Editing a nanobody against a PqqD family protein

The target is a PqqD family protein from an Acidobacteriota bacterium: MMAEISVQGHGPSTRRIRQSAQVVSSQLGDAGVLVHLRTNRIFEVNATGLRIWELAGQGRTLAEMEDTLRGEFDVEPARLRTELLDLVSELSREGLLETEGEN

The starting binder is a nanobody, numbered sequentially along its chain: EVQLQASGGGLVQPGGSLRLSCAASGIDSDIYSASWYRQAPGKQREVVATILRDWLKAYQDSVEGRFTISRDMAKNTVYLQMNSLKPEDTAVYFCNARLDPDDDDEYWGQGTQVTVSS

Modelled complex:
């Protein structure tokens, strides 16, 4: 249930996700490398993680991201939803993503 | 009861390699995320590497390119391959795991000593 818990003022599928301004990224093949400039941590993400990062740069809601990823990856919808929410939650915990409507 | 057992430490020369293991027992699900921390004498414990499922690996910049975190899903074991070891890597290494993204509970293993000395 945590992955579906809404934030203040919005339901979980209508919140917009954005990239933190303190993170730089680069692409290596299908994978990505993210560097958090404040913590100096270096993140290697697989193709799914990189795609989620890219979609967040486009100001998408969680629902829009899920719909897009479902069309791009051959994965069961329930598994996709779980993995998307888990990854977004962890990227937010690490300060890489931010949810609109939160300061 | 969930238990983490860290092992694989030892004494090595600079430039050497070690592989740390963190075996989880007493769990009925996969490890959601795991981290290796280290603590040198008189220093605060610091995170060295983290793995989240198979999507993401994170490293402290001082070890990037030298250390690799990985896991074996079938054995519920997380590894830290440490190459090109330096004296400043000398520390007690601890593993940490989370089993559920909805829960902030963390589980800690006992430390394993790594000493890099010529």
């Amino acid at each position: 249930m945590m992955a579906e818990i809404s934030v203040q003022g919005h339901g979980p599928s209508t919140r917009r996700i954005r990239q933190s301004a303190q993170v730089v990224s680069s692409q290596l093949g299908d994978a990505g490398v993210l560097v958090h400039l404040r913590t100096n941590r270096i993140f290697e993400v697989n193709a799914t993680g990189l795609r989620i990062w890219e979609l967040a740069g486009q100001g998408r809601t969680l629902a829009e991201m899920e719909d897009t990823l479902r069309g791009e990856f051959d994965v069961e919808p329930a598994r996709l939803r779980t993995e998307l929410l888990d990854l977004v939650s962890e990227l937010s915990r690490e300060g890489l993503l931010e949810t609109e409507g939160e300061n | 009861e969930v238990q983490l057992q860290a092992s694989g430490g030892g004494l090595v020369q600079p430039g050497g390699s070690l592989r740390l293991s963190c075996a989880a027992s007493g769990i009925d699900s996969d490890i959601y995320s795991a981290s290796w921390y280290r603590q040198a004498p008189g220093k605060q414990r610091e995170v060295v590497a983290t793995i989240l499922r198979d999507w993401l690996k994170a490293y402290q910049d001082s070890v990037e390119g030298r250390f690799t975190i990985s896991r074996d899903m079938a054995k519920n074991t997380v590894y830290l391959q440490m190459n090109s070891l330096k004296p400043e890597d000398t520390a007690v290494y601890f593993c940490n795991a989370r089993l559920d993204p909805d829960d902030d509970d963390e589980y800690w293993g006992q430390g394993t000593q790594v000493t890099v000395s010529s």

All structures and changes in binding described here are computed predictions, and none has been checked by measurement.

The first trial changes the binder's Y to E at position 32 (CDR1), T to R at 50 (CDR2) and D to E at 104 (CDR3). Y32 lies against target D86 and hydrogen-bonds to its backbone, T50 hydrogen-bonds to target R41, and D104 has no lasting contact. Predicted affinity falls sharply relative to the starting design, which remains the template, the best design so far. The variant cannot be reliably placed on the target. Like charges at binder E32 and target D86, or binder R50 and target R41, may be responsible.

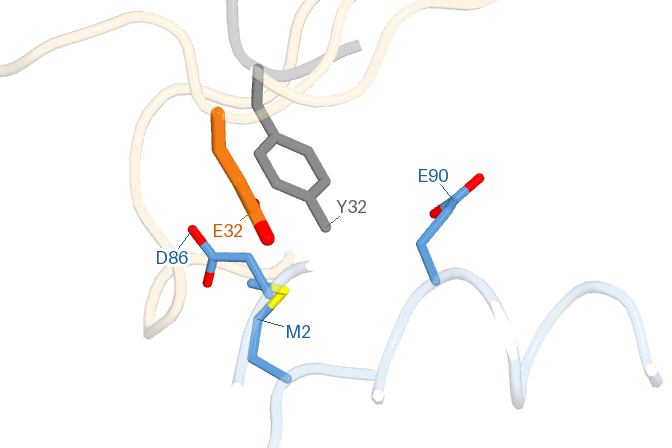
Y to E at position 32 near target D86 and E90, with the old side chain gray, the new one orange and target residues blue. Here and below, any dashes link polar atoms that lie close in one sampled model; the text goes by what most predictions agree on, which may be fewer bonds.

The second trial changes L to Y at position 52 and L to P at 56, both in CDR2, and D to E at 102 in CDR3. L52 rests on the target's helical E90, L56 rests on its strand residues F43 and V45, and D102 is free of the target. Carrying these edits, the design is predicted to bind more strongly and becomes the template. Y52 spans target E90 and E94, hydrogen-bonding to the latter, P56 meets target L87 and E90, and E102 stays free. Binder D54 and W55 lose their backbone hydrogen bonds with target N46. Tyrosine's added reach could explain the gain, though no edit is isolated here.

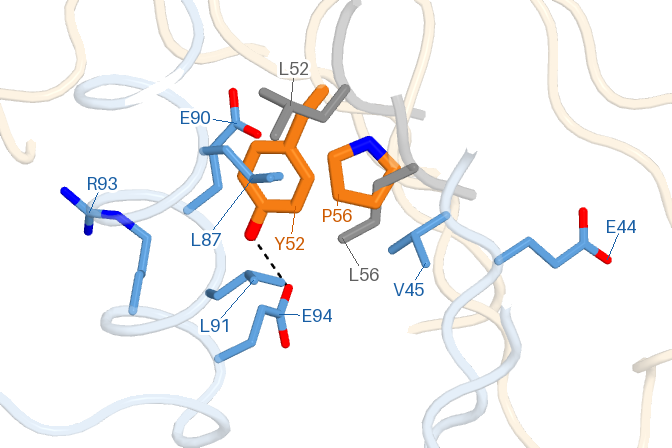
L to Y at position 52 and L to P at 56, with target V45, L87, E90 and E94.

The third trial changes T to S at position 50, R to T at 53 (CDR2) and P to A at 101 (CDR3). T50 hydrogen-bonds to target R41, R53 forms a salt bridge with target D86, and the backbone of P101 hydrogen-bonds to target R93. Modelled binding seems far weaker than for the template, which is kept. No dependable binding mode emerges. Threonine cannot replace the salt bridge, a plausible cost, but the other edits may contribute.

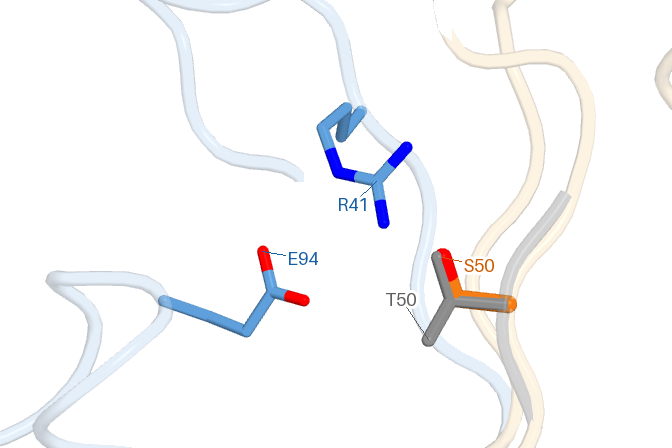
T to S at position 50, overlaid on the template's pose, with target R41 and E94.

The fourth trial changes Y to W at position 59 in CDR2. Y59 pairs backbone to backbone with target I42 and lays its side chain against target E44. Introduced into the binder, the edit severely compromises predicted affinity and is dropped. The complex has no well-defined arrangement. The larger indole may fit poorly beside the paired strands.

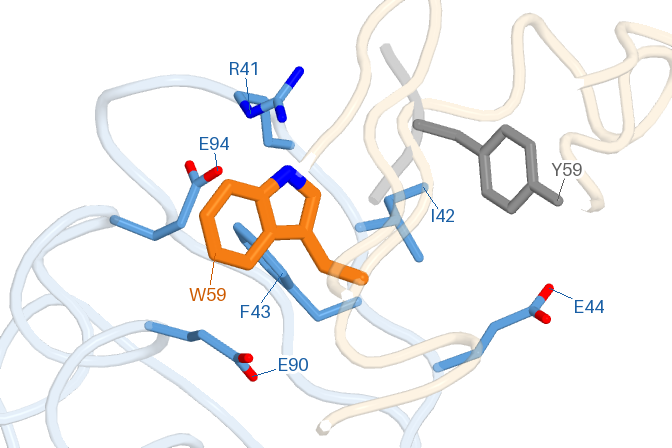
Y to W at position 59, overlaid on the template's pose, with target I42, F43 and E44.

The fifth trial changes Y to N at position 59, again replacing the ring that lies on target E44. Taken on its own, the edit appears in the prediction to disfavor binding strongly, and Y59 stays. Placement is again uncertain. Since a larger ring and a small polar group both fare badly, tyrosine's particular shape probably supports the backbone pairing.

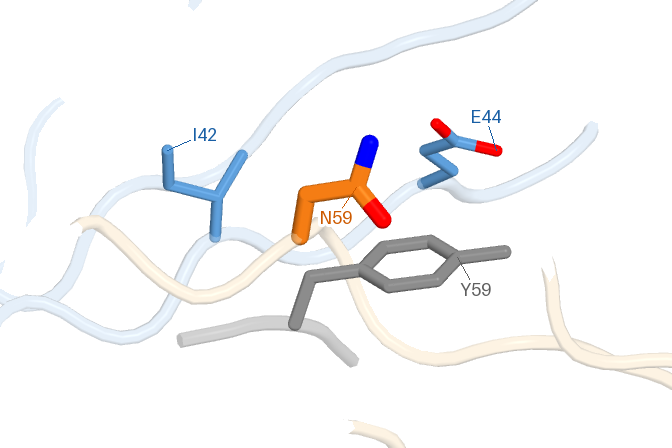
Y to N at position 59, overlaid on the template's pose, with target I42 and E44.

The sixth trial changes K to Y at position 57 in CDR2, where lysine pairs its backbone with that of target E44. Computed affinity drops steeply against the template, so the edit is discarded. No reliable pose is found. Tyrosine could in principle make the same backbone bond, so the cause may be its bulk or the loss of positive charge near the acidic E44.

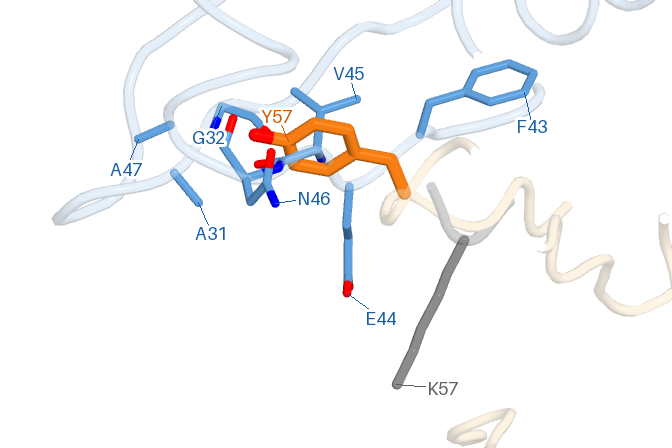
K to Y at position 57, overlaid on the template's pose, with target E44, V45 and N46.

The seventh trial changes Y to V at position 52, where the ring covers target E90 and E94 and hydrogen-bonds to E94. Carrying valine, the design is expected to bind far more weakly than the template and is set aside. Its position on the target is unresolved. Valine is shorter than both tyrosine and the original leucine, and probably reaches the helix poorly.

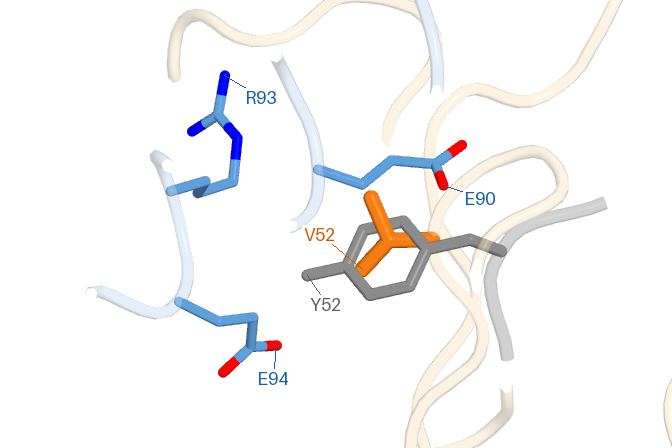
Y to V at position 52, overlaid on the template's pose, with target E90, R93 and E94.

The eighth trial changes P to M at position 56, where proline touches target L87 and E90. Predicted binding strength is higher, and this variant becomes the template. M56 contacts target F43, V45 and L91, while binder D54 and W55 regain their backbone hydrogen bonds with target N46. The flexible, nonpolar side chain likely fills the hydrophobic space between strand and helix, while freeing the backbone from proline's constraint.

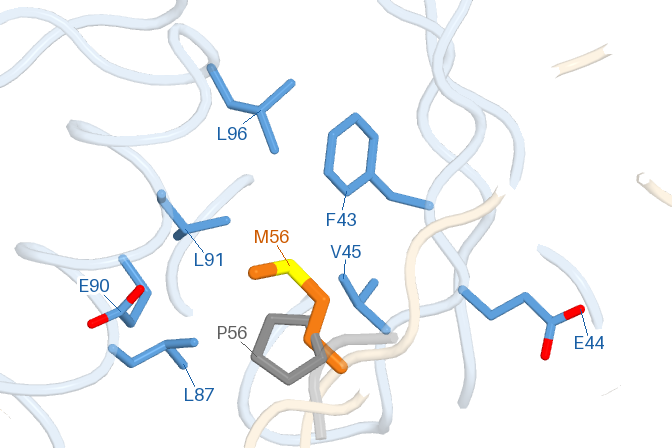
P to M at position 56, with target F43, V45, L87 and L91.

The ninth trial changes D to E at position 105, a CDR3 site with no persistent target contact. The edit conserves predicted affinity, and the template stands. E105 also stays clear of the target, so the extra methylene presumably has little to act on.

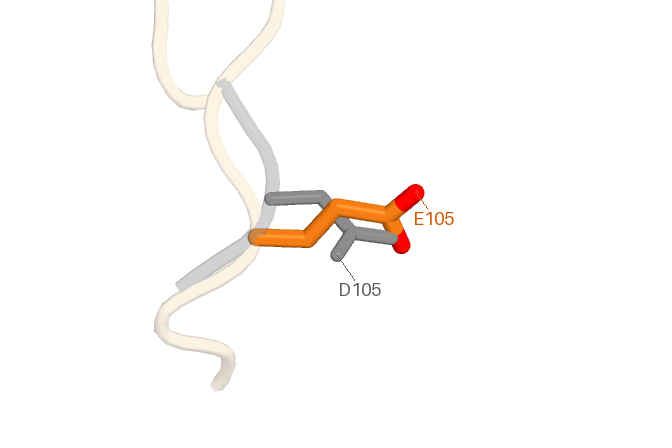
D to E at position 105, with no target residue close enough to show.

The tenth trial changes A to P at position 58 in CDR2, where alanine sits against target F43. Taken alone, the edit is predicted to disfavor binding greatly and is not retained. P58 still touches F43, but binder D61 loses its backbone bond with target N40, and binder Y32 and Y52 lose packing against target D86 and E94, respectively. Proline probably distorts the stretch between binder K57 and Y59, both of which pair with the target strand.

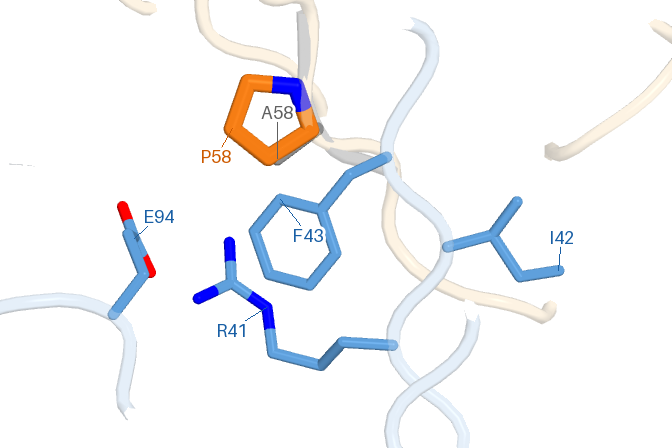
A to P at position 58, with target R41, I42 and F43.

The eleventh trial changes D to R at position 103, a CDR3 residue that does not consistently reach the target. Modelled affinity is maintained, leaving the template unchanged. R103 finds no partner either. The salt bridge from binder R98 to target E90 disappears without evident cost, suggesting that it contributes little.

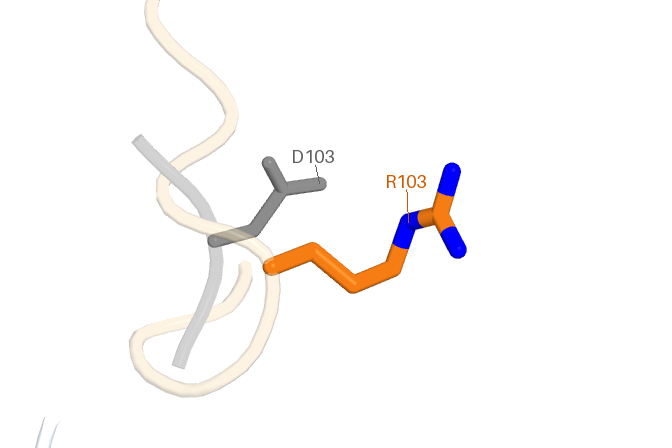
D to R at position 103, with no target residue within range.

The twelfth trial changes D to S at position 100, another CDR3 residue without a stable contact. Carrying serine, the design is predicted to be a stronger binder and becomes the template. S100 does not engage the target, but binder D103 gains a salt bridge with target R93, and binder P101 eases away from target D86. Removing one charge from this acidic loop may let it settle differently, though the contacts do not establish the cause.

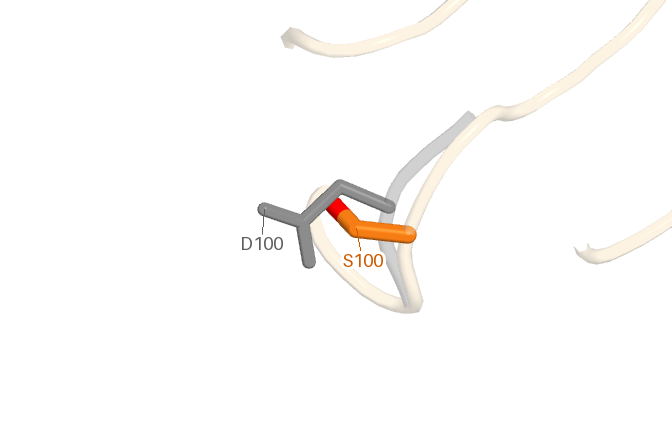
D to S at position 100, with no target residue near enough to draw.

The thirteenth trial changes E to D at position 102, D to R at 103 and D to E at 105. Of the old residues, only D103 engages the target, through its salt bridge with R93. Computed binding strength seems level with the template, which is retained. D102 and E105 remain free, and R103 lies near the like-charged target R93. This part of the loop may be mobile enough to tolerate the mismatch.

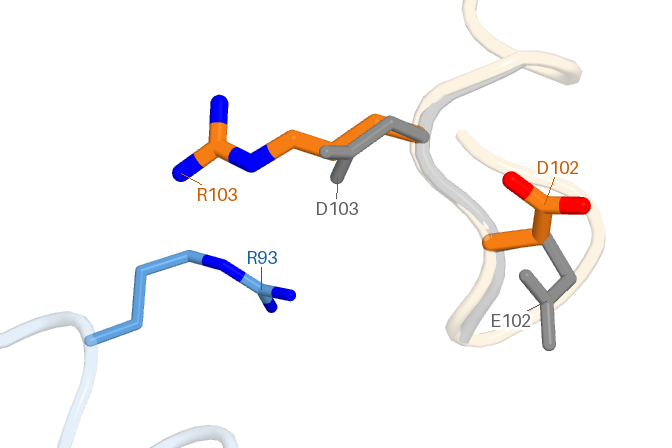
E to D at position 102 and D to R at 103, with target R93.

The fourteenth trial changes only D to R at position 103, replacing the acid paired with target R93. Predicted affinity is conserved, and D103 stays in the template. R103 makes no sustained contact. The salt bridge therefore seems dispensable, and is unlikely by itself to explain the benefit of S100.

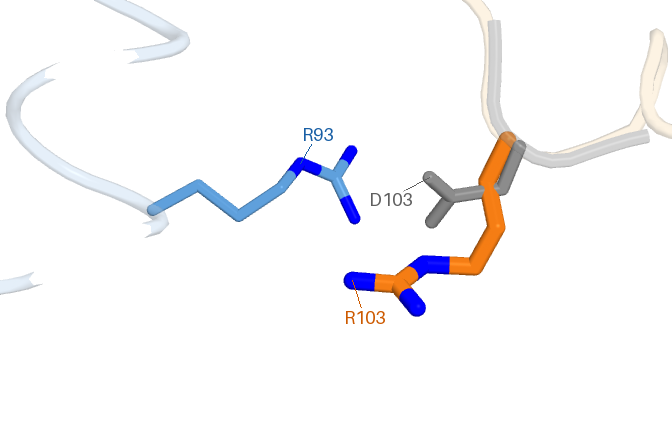
D to R at position 103, beside target R93.

The fifteenth trial changes A to M at position 58, next to target F43. On its own, the edit appears binding-neutral in the prediction and is not carried forward. M58 touches both target R41 and F43, while binder T50 loses its hydrogen bond to R41, and these changes may cancel. The site accepts bulk, which suggests that proline's penalty comes from its backbone.

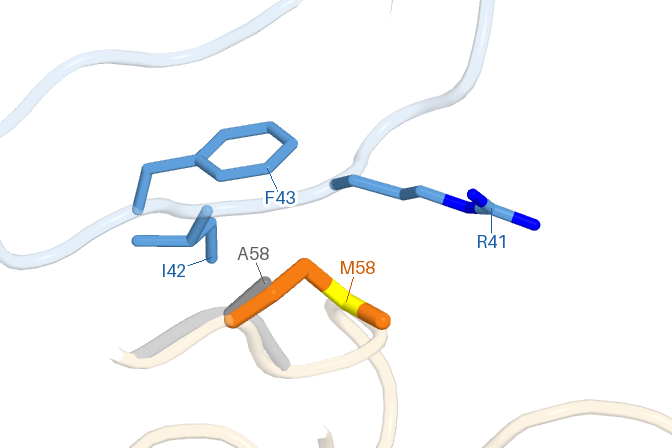
A to M at position 58, with target R41, I42 and F43.

The sixteenth trial changes Y to R at position 52, and in CDR3, R to D at 98 and P to L at 101. Y52 engages target E90 and E94, R98 forms a salt bridge with E90 close to target R93, and P101 grazes target D86 and R93. Predicted affinity decreases greatly, and the template is kept. R52 forms salt bridges with E90 and E94 but sits near R93, while D98 and L101 only brush the target. Binder W55 and M56 lose contact with target D86 and L91, respectively. The new ion pairs may not repay the lost packing, though no single edit can be blamed.

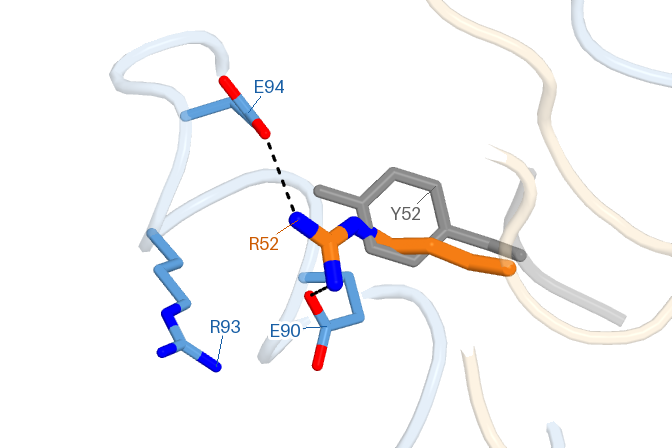
Y to R at position 52, with target E90, R93 and E94.

The best design overall comes from the twelfth trial. It carries Y52, M56, S100 and E102, and is predicted to bind far better than the starting nanobody, with a confidently modelled interface.

Its sequence is: EVQLQASGGGLVQPGGSLRLSCAASGIDSDIYSASWYRQAPGKQREVVATIYRDWMKAYQDSVEGRFTISRDMAKNTVYLQMNSLKPEDTAVYFCNARLSPEDDDEYWGQGTQVTVSS

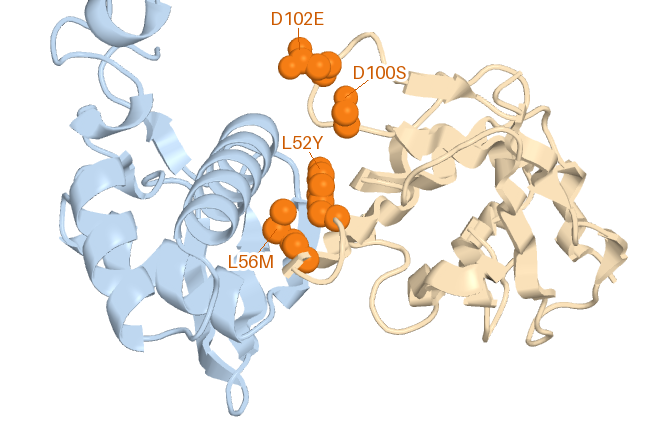
The final complex, with the target pale blue, the binder pale orange and side chains that differ from the start as orange spheres.

Against this target, the predictions favor an interface carried mainly by CDR2. The backbones of binder D54, W55, K57, Y59 and framework D61 hydrogen-bond along the target from N46 to N40. Along this stretch, lysine is preferred to tyrosine at 57, tyrosine to tryptophan or asparagine at 59, and alanine or methionine to proline at 58. Position 56 favors a flexible hydrophobic side chain that reaches target F43, V45 and L91.

On the target helix, the predictions favor tyrosine at binder position 52 to span E90 and E94, and disfavor the short valine. The best design also keeps binder W55 against target E83, D86 and L87, with Y32 and R53 at D86, although none of these is tested alone. In CDR3, serine is favored over aspartate at 100, while the edits tried at 102, 103 and 105 matter little. Extra salt bridges appear to be a poor trade for close packing and an undistorted paired backbone.